A binder for this FABP family protein from Actinomycetes faces a chemically mixed site. Nonpolar side chains lie among lysines, arginines, hydroxyl groups and exposed backbone, much of it in loops, so covering the greasy surface risks stripping water from polar groups that then need new partners. All structures and outcomes described here are computed, and none has been measured in an experiment.

Target sequence: MALDPLLSRLVGTWRGPGHGEYPTISDFSYDDEMVFTDIGKPFLHFVERTRMAGEPRHTETGYWRAPASGVVEVVIAIPTGQAEMGSGTIAEDGAAVVIETAASVLNTPKAKRVDRIVRKLRVEGDSLHYELFMEAVGQGLTLHLDARLTRS

Starting minibinder, 81 residues long: GLDDLEGLDDAAFLRRVADELDEAEAKDGNGIEVHKVLLALKKYGKKKSPEVQKIVKEALSKANVDYDNDIAAIKKILRSV

Predicted complex (target, then binder):
């Protein structure tokens, strides 16, 4: 099966600034890199790496799949002890592709508690706007990360 | 409880939050108790003097929702007044 045409708009390497916040912490800024790789199968391999003040900070890896028209799913492993299983929508909005997923999260026994993750992506040309909302550590679902990336 | 923090003067506020972090750290296996104290620090710290607000901002810069908090550093900052 061919890769979904809308999902294929993610293929490549994306870099740019990100901003982090949460009710219990101070705001911070970071450098983001997302890589979506097409290996000739109907899914994308996803790797994100972030840096803060030049030092590695966070990474995630997993897969984005489009199993039916207008549907997207994610399976993402997170090194702080979370496994994310999400689903949602993928659609055109004019020249843009808009993706939103909502996920329940499994935590390893010693991980900080994460209950839910929502990911929102908007791809238009060589621009990617990424938002992550998180319900974690007893706080409600609220914005955690906002990044504005450019295709490299 | 943590609502008592609102009425404390600057020095008492900082000392009490540091003590609450000690207690929360002893209980906490998943971040919930520590982050309750951090939320109260942020919420009630905004109502204190500009000097305390700067101290609170520095202390919260050692907090992390994804990775381990540097609780020792946070307590040191709060207790250095």

In the starting model, the binder's third helix lies against the target loops bearing Thr24 and Val137, and its fourth helix meets target Ser26. The binder loop that follows reaches strand residues of the target, including His58, Met134 and His144. Each candidate makes one substitution in the template, meaning the best design so far, and is compared with it.

## Candidate 1: K42I

K42I, in the third helix, brings a large predicted loss. The template's lysine hydrogen-bonds to the backbone of target Tyr22 and Ile25, whereas the candidate cannot be placed on the target with confidence. Isoleucine has no side-chain donor, which probably costs the helix an anchor.

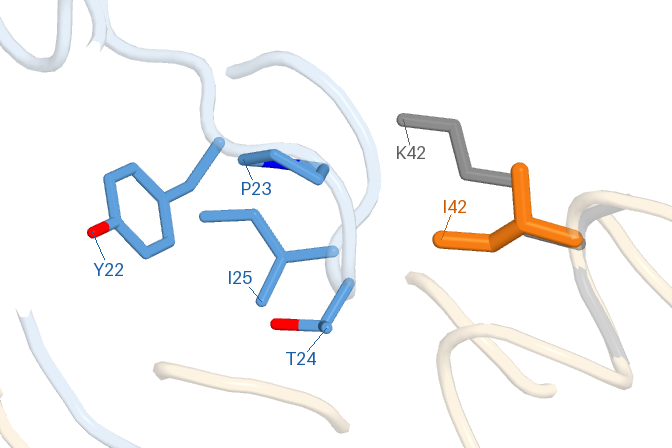
K42I laid onto the template's pose, with the old side chain in gray, the new one in orange, and target Tyr22, Pro23, Thr24 and Ile25 in blue. Throughout, dashed lines are the polar contacts of just the one model drawn; some don't hold up in repeat predictions, and the text doesn't count them.

## Candidate 2: V65P

In the loop after the fourth helix, V65P is computed to be highly unfavorable. Valine nestles among target Tyr22, Ile25, Met134 and His144; with proline, no reliable binding arrangement emerges. Although also nonpolar, proline constrains the backbone and may distort the loop's fit.

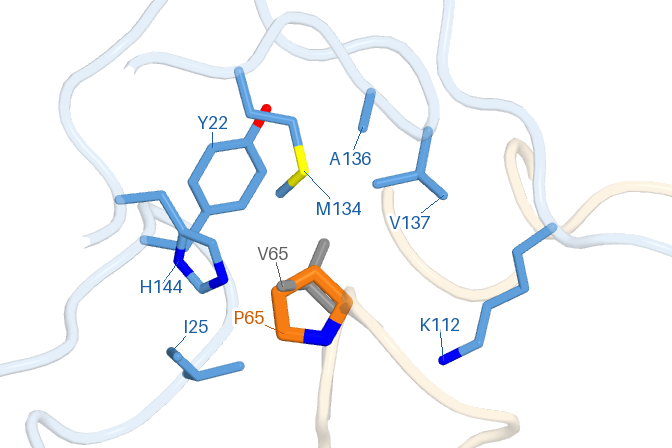
V65P among target residues including Tyr22, Ile25, Met134 and His144.

## Candidate 3: V65Y

With V65Y, the design is predicted to bind far more weakly. The valine's compact packing gives way to a complex of uncertain geometry. A phenol ring is plausibly too bulky for the space between target Tyr22 and Met134, suggesting that shape matters here.

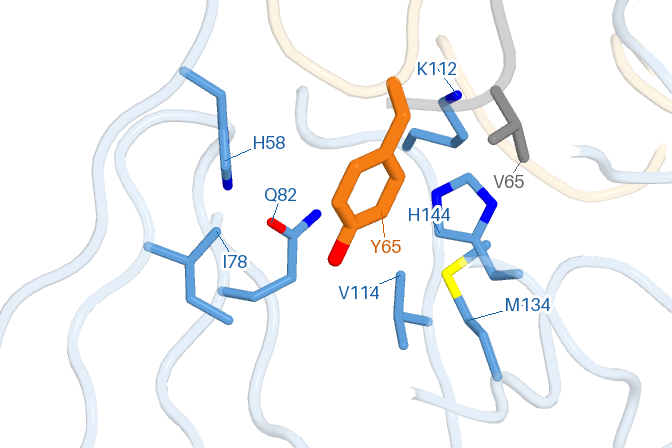
V65Y with target residues including His58, Ile78, Met134 and His144.

## Candidate 4: K42V

The predicted effect of K42V is strongly negative. Like isoleucine, valine cannot reproduce the lysine's hydrogen bonds to the target backbone, and the binder's placement is again doubtful. Both results point to a need for a long side chain with a donor at its tip.

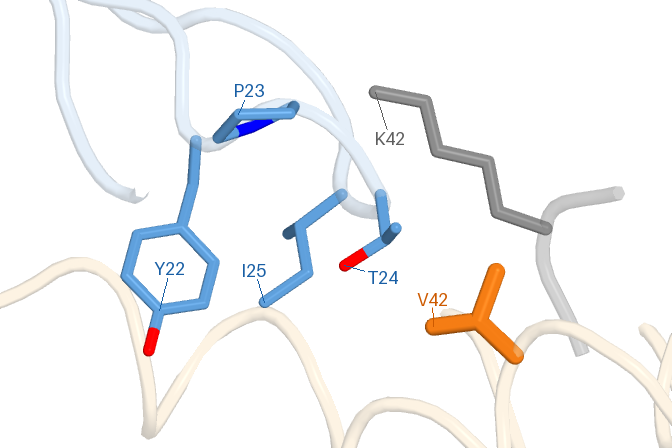
K42V beside target Tyr22, Pro23, Thr24 and Ile25.

## Candidate 5: I32Q

I32Q, early in the third helix, is predicted to diminish binding sharply. Isoleucine rests against target Val137 and Gly138, while the glutamine variant yields no dependable model of the complex. An amide is probably a poor match for this largely nonpolar patch.

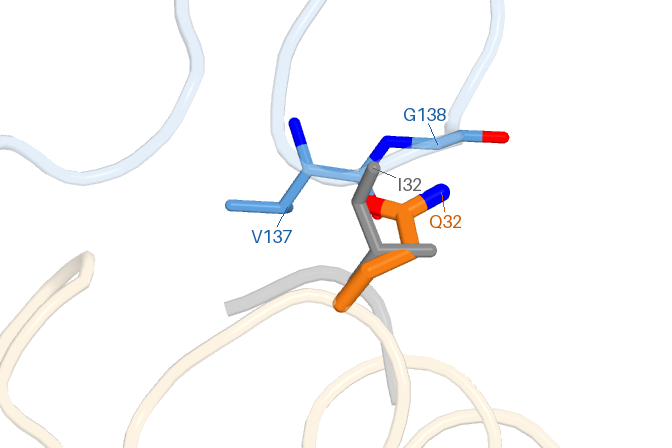
I32Q laid onto the template's pose, near target Val137 and Gly138.

## Candidate 6: N64S

The loop substitution N64S gives a predicted gain and is carried into the template. Both residues hydrogen-bond to target Lys112 through their backbone. Nearby, binder Val65 picks up contact with target Val137, while binder Ala63 loses its packing against target Ile25. The smaller side chain may let the loop settle differently.

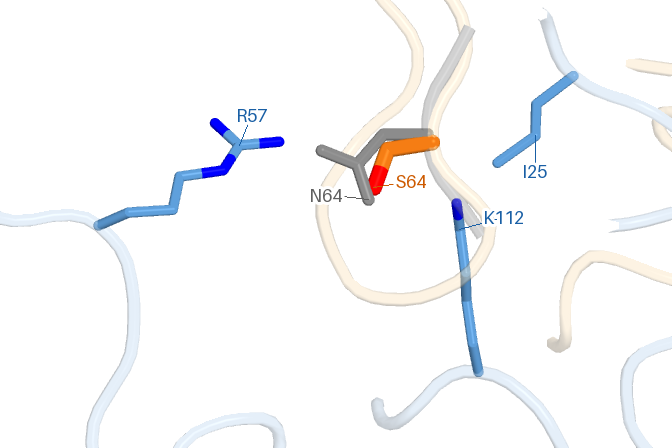
N64S with target Ile25, Arg57 and Lys112.

## Candidate 7: D68W

A large predicted loss follows from D68W, further along the same loop. Aspartate and tryptophan alike only graze target Lys112, and binder Asn69 even gains a hydrogen bond to it. These contacts do not explain the result, though removing a negative charge near a lysine could contribute.

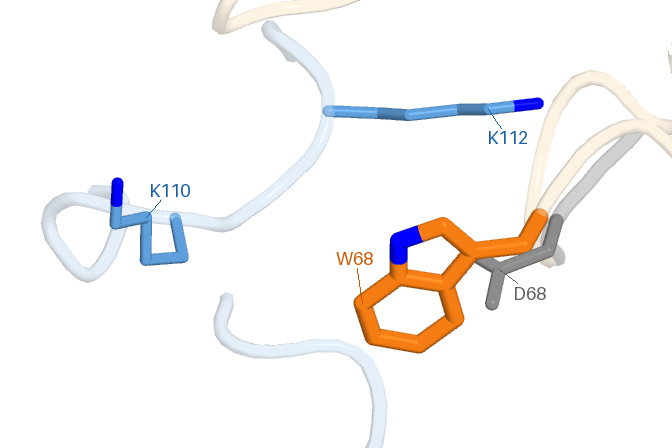
D68W near target Lys110 and Lys112.

## Candidate 8: I32M

I32M is computed to be very unfavorable. Methionine still covers target Val137 and Gly138, but binder Asn30 loses its backbone hydrogen bond and packing with target Arg113, and binder Leu39 parts from target Thr24. Taken with the glutamine result, this suggests that a compact, branched hydrophobe seats the helix better than a longer, flexible chain.

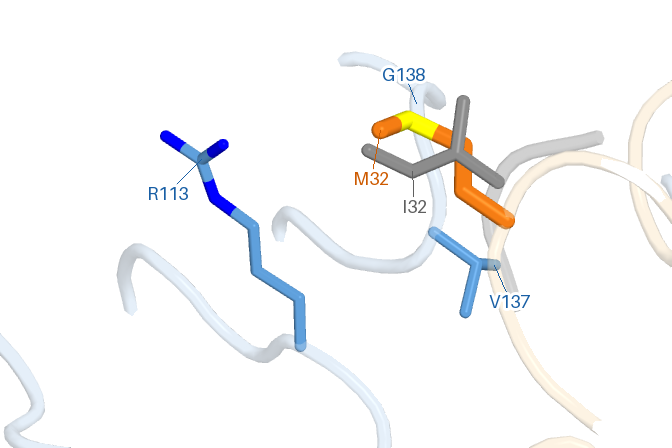
I32M beside target Arg113, Val137 and Gly138.

## Candidate 9: A63H

A63H, in the loop just past the fourth helix, has a strongly negative predicted effect. Alanine only brushes target Thr24 and Ile25; histidine presses against target Ile25 and Phe28, and the binder shifts. Hydrogen bonds form to the target backbone at Pro23 and Ser26, but those from binder His35, Lys42 and Ser64 to target Thr24, Tyr22 and Lys112, respectively, disappear. The added bulk seems to displace better interactions than it creates.

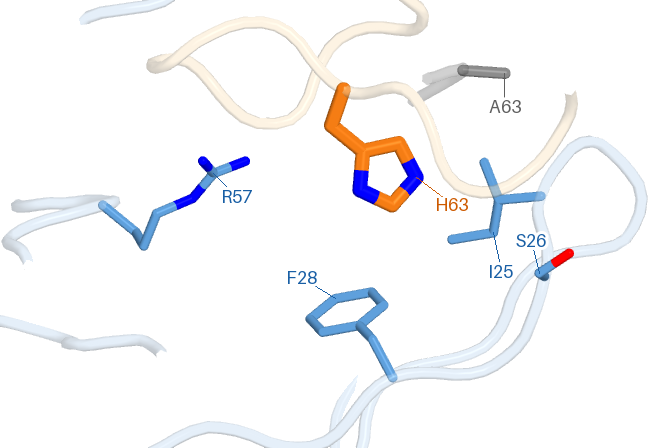
A63H, with the old binder laid onto the new pose, near target Ile25, Ser26, Phe28 and Arg57.

## Candidate 10: N69R

The loop variant N69R is predicted to bind much more weakly. Asparagine makes only marginal contact with target Lys112, yet with arginine the whole binding mode becomes uncertain. So slight a contact explains little, although repulsion from the lysine is one possibility.

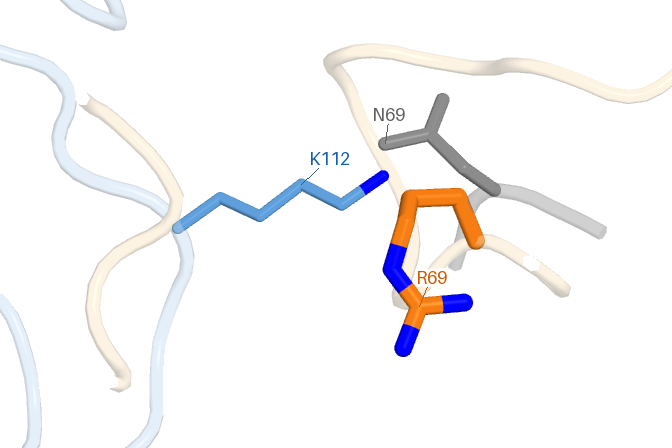
N69R next to target Lys112.

## Candidate 11: N30E

N30E, in the loop before the third helix, is computed to be unfavorable. Glutamate keeps the asparagine's backbone hydrogen bond and packing with target Arg113 and adds a salt bridge to it. The contacts alone would suggest the opposite outcome; perhaps the ion pair fails to repay the cost of desolvating its charges.

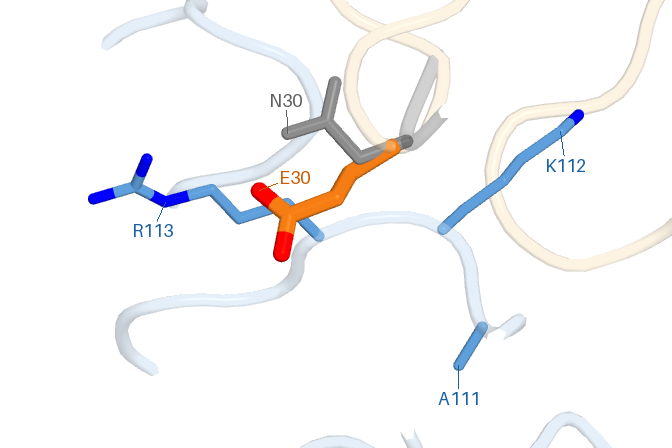
N30E alongside target Ala111, Lys112 and Arg113.

## Candidate 12: Y67K

For the loop substitution Y67K, the predicted loss is large. Tyrosine lies against target His58 and Thr80 and hydrogen-bonds to His58 and the backbone of target Arg57. Lysine retains the backbone bond to target Lys112 but gives up these interactions and sits against Arg57, like charge beside like. Binder Val65 also loses touch with target Val137. Lost ring contacts and repulsion probably both contribute.

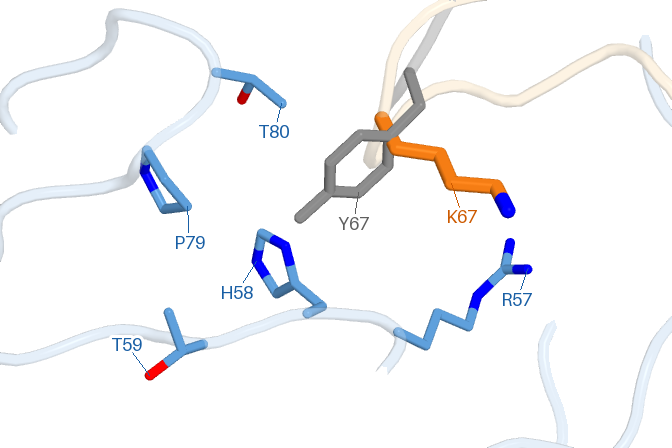
Y67K with target residues including Arg57, His58 and Thr80.

## Candidate 13: H35L

H35L, in the third helix, is predicted to diminish binding greatly. Histidine hydrogen-bonds to target Thr24 while fitting against both it and target Val137; the leucine variant finds no convincing position on the target. Leucine could supply nonpolar surface, so the missing feature is likely the ring's polarity or flat shape.

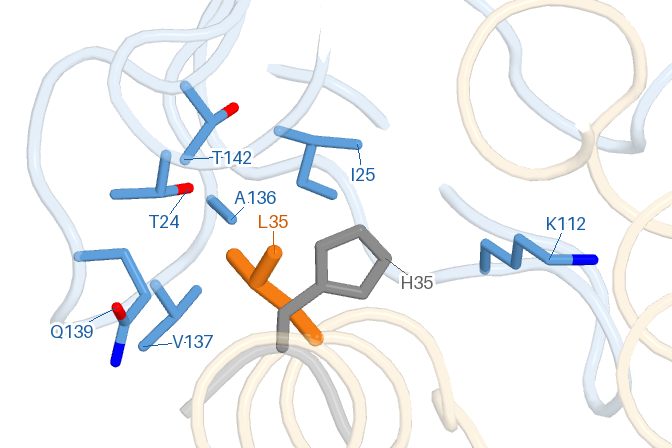
H35L among target residues including Thr24, Lys112 and Val137.

## Candidate 14: L38Y

One helical turn further on, L38Y has a negative predicted effect. Either side chain contacts target Thr24, but binder Lys42 switches a hydrogen bond from the backbone of target Tyr22 to that of Pro23. Target His144 also loses its packing with binder Val65 and its hydrogen bond with binder Asp66. New contacts with target Ile25 and Thr80 apparently do not compensate.

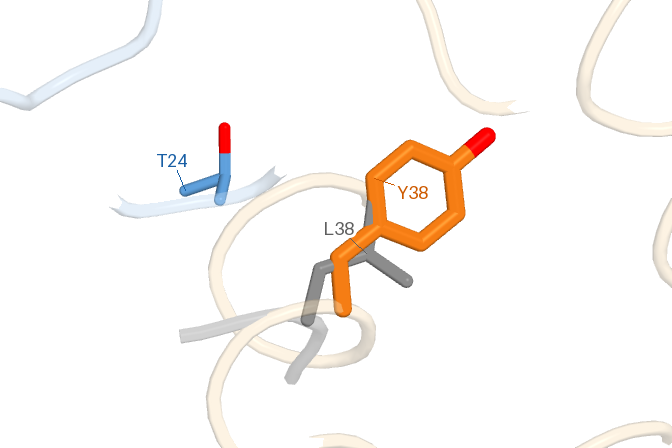
L38Y beside target Thr24.

## Candidate 15: S64G

With S64G, binding is predicted to be far weaker. The serine's backbone hydrogen-bonds to target Lys112, which glycine could do in principle, yet no trustworthy complex results. Since asparagine and serine both support that bond, glycine may leave the loop too flexible to hold its shape.

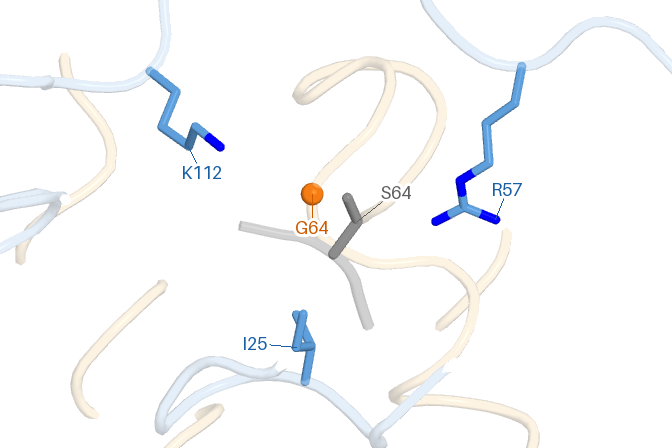
S64G with target Ile25, Arg57 and Lys112.

## Candidate 16: L39G

L39G, in the third helix, is predicted to boost binding and joins N64S in the template. Leucine leans on target Pro23 and Thr24, which glycine scarcely reaches. Binder Lys42 now meets Pro23, and binder Leu60 forms a backbone-to-backbone hydrogen bond with target Ser26. Meanwhile binder Asp66 leaves target His144 for Thr80, and binder Val65 loses contact with target Val137. Glycine usually destabilizes a helix, but removing bulk may let this target loop fit more closely.

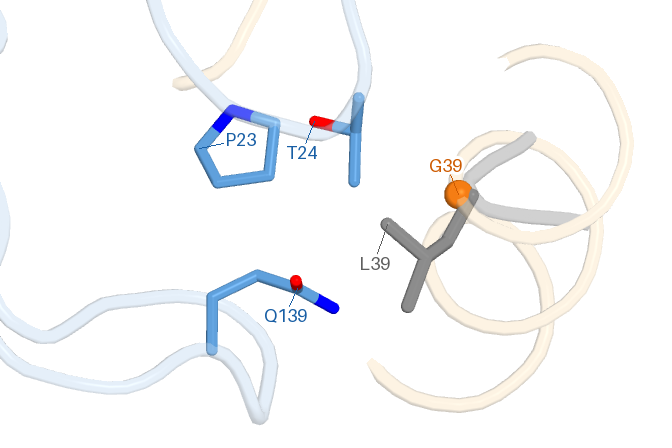
L39G near target Pro23, Thr24 and Gln139.

## Candidate 17: V65N

V65N produces a steep predicted loss. The template's valine contacts target Tyr22, Ile25, Met134 and His144, with its backbone bonded to target Lys112; asparagine leaves the binder's position unresolved. Its size is similar, so burying a polar amide is the likely problem. Together with proline and tyrosine, it suggests that both shape and nonpolar character count.

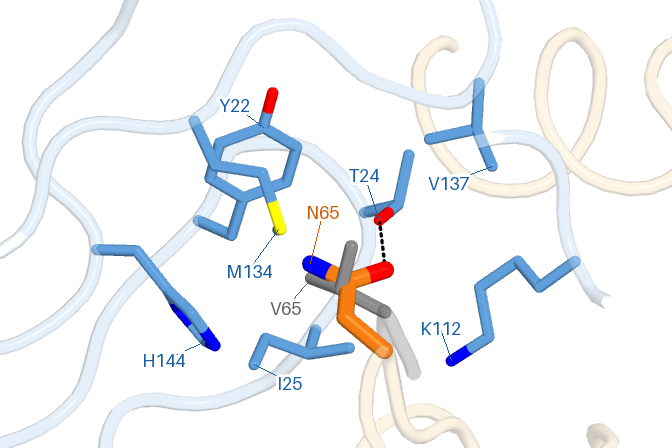
V65N among target residues including Tyr22, Ile25, Met134 and His144.

## Candidate 18: D66L

The loop variant D66L is predicted to bind much more tightly and becomes the template. Aspartate, which no longer hydrogen-bonds to target His144 after L39G, contacts only target Thr80. Leucine keeps that contact and extends to target Met134, while binder Ile32 gains packing against target Arg113. Replacing a carboxylate with hydrocarbon probably lowers the cost of burial and enlarges the nonpolar patch beside binder Val65.

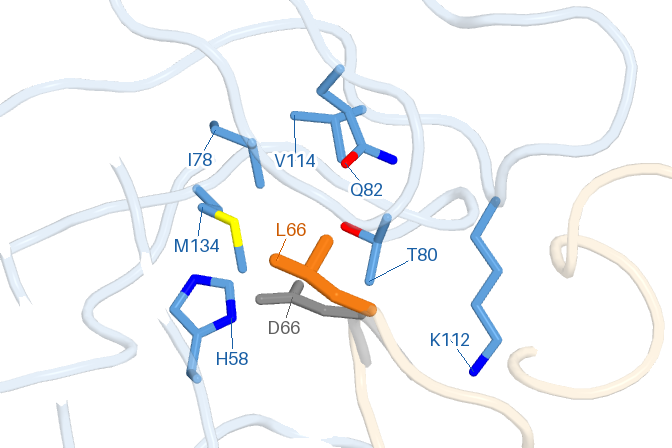
D66L with target residues including Ile78, Thr80, Val114 and Met134.

## Candidate 19: L60Y

L60Y, in the fourth helix, is computed to be strongly unfavorable. Leucine lies against target Ile25 and Ser26, whereas tyrosine contacts Thr24 and Ile25, its backbone still hydrogen-bonded to Ser26. Binder His35 loses a hydrogen bond to target Lys112, and binder Lys42 loses its hold on target Tyr22 and Pro23. These disruptions appear to outweigh a new salt bridge between binder Asp68 and target Lys112 and renewed contact between binder Val65 and target Val137.

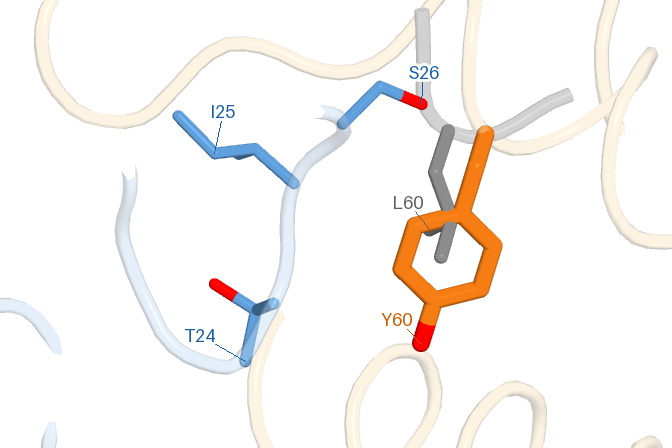
L60Y beside target Thr24, Ile25 and Ser26.

## What the target wants from a binder

The best design overall is candidate 18, which combines N64S, L39G and D66L. It shows a large predicted gain over the start, and its interface is modelled with confidence.

Final sequence: GLDDLEGLDDAAFLRRVADELDEAEAKDGNGIEVHKVLGALKKYGKKKSPEVQKIVKEALSKASVLYDNDIAAIKKILRSV

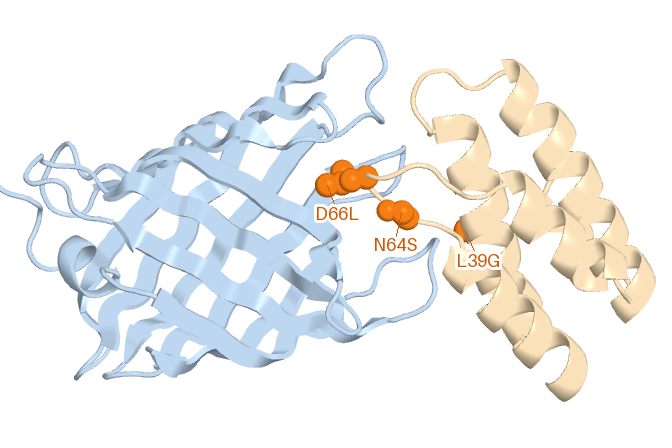
The whole final complex, with the target in pale blue, the binder in pale orange and the side chains that differ from the start as orange spheres.

The predictions favor a binder loop that presents well-fitted nonpolar side chains to the target's strands. Binder Val65 supplies a small, branched hydrophobe between target Tyr22, Ile25, Met134 and His144. Binder Leu66 adds aliphatic surface at target Thr80 and Met134, and binder Tyr67 offers target His58 a ring that can also hydrogen-bond. The loop's backbone engages target Lys112, with serine preferred to asparagine or glycine at binder position 64.

Along the binder's third helix, the models favor branched Ile32 against target Val137 and Gly138, the polar ring of His35 at target Thr24, and the long donor side chain of Lys42 at the backbone of target Tyr22 and Ile25. Around this target loop, less bulk tends to be preferred: glycine over leucine at binder position 39, alanine over histidine at 63, and leucine over tyrosine at 38 and 60.

The predictions argue against hydrophobic replacements for binder His35 and Lys42, amides at binder positions 32 and 65, tryptophan at 68, and new positive charge near target Arg57 or Lys112. Nor does an added salt bridge or hydrogen bond ensure a predicted gain. The favored designs keep the helix's polar anchors in place and add nonpolar surface where the target has room for it.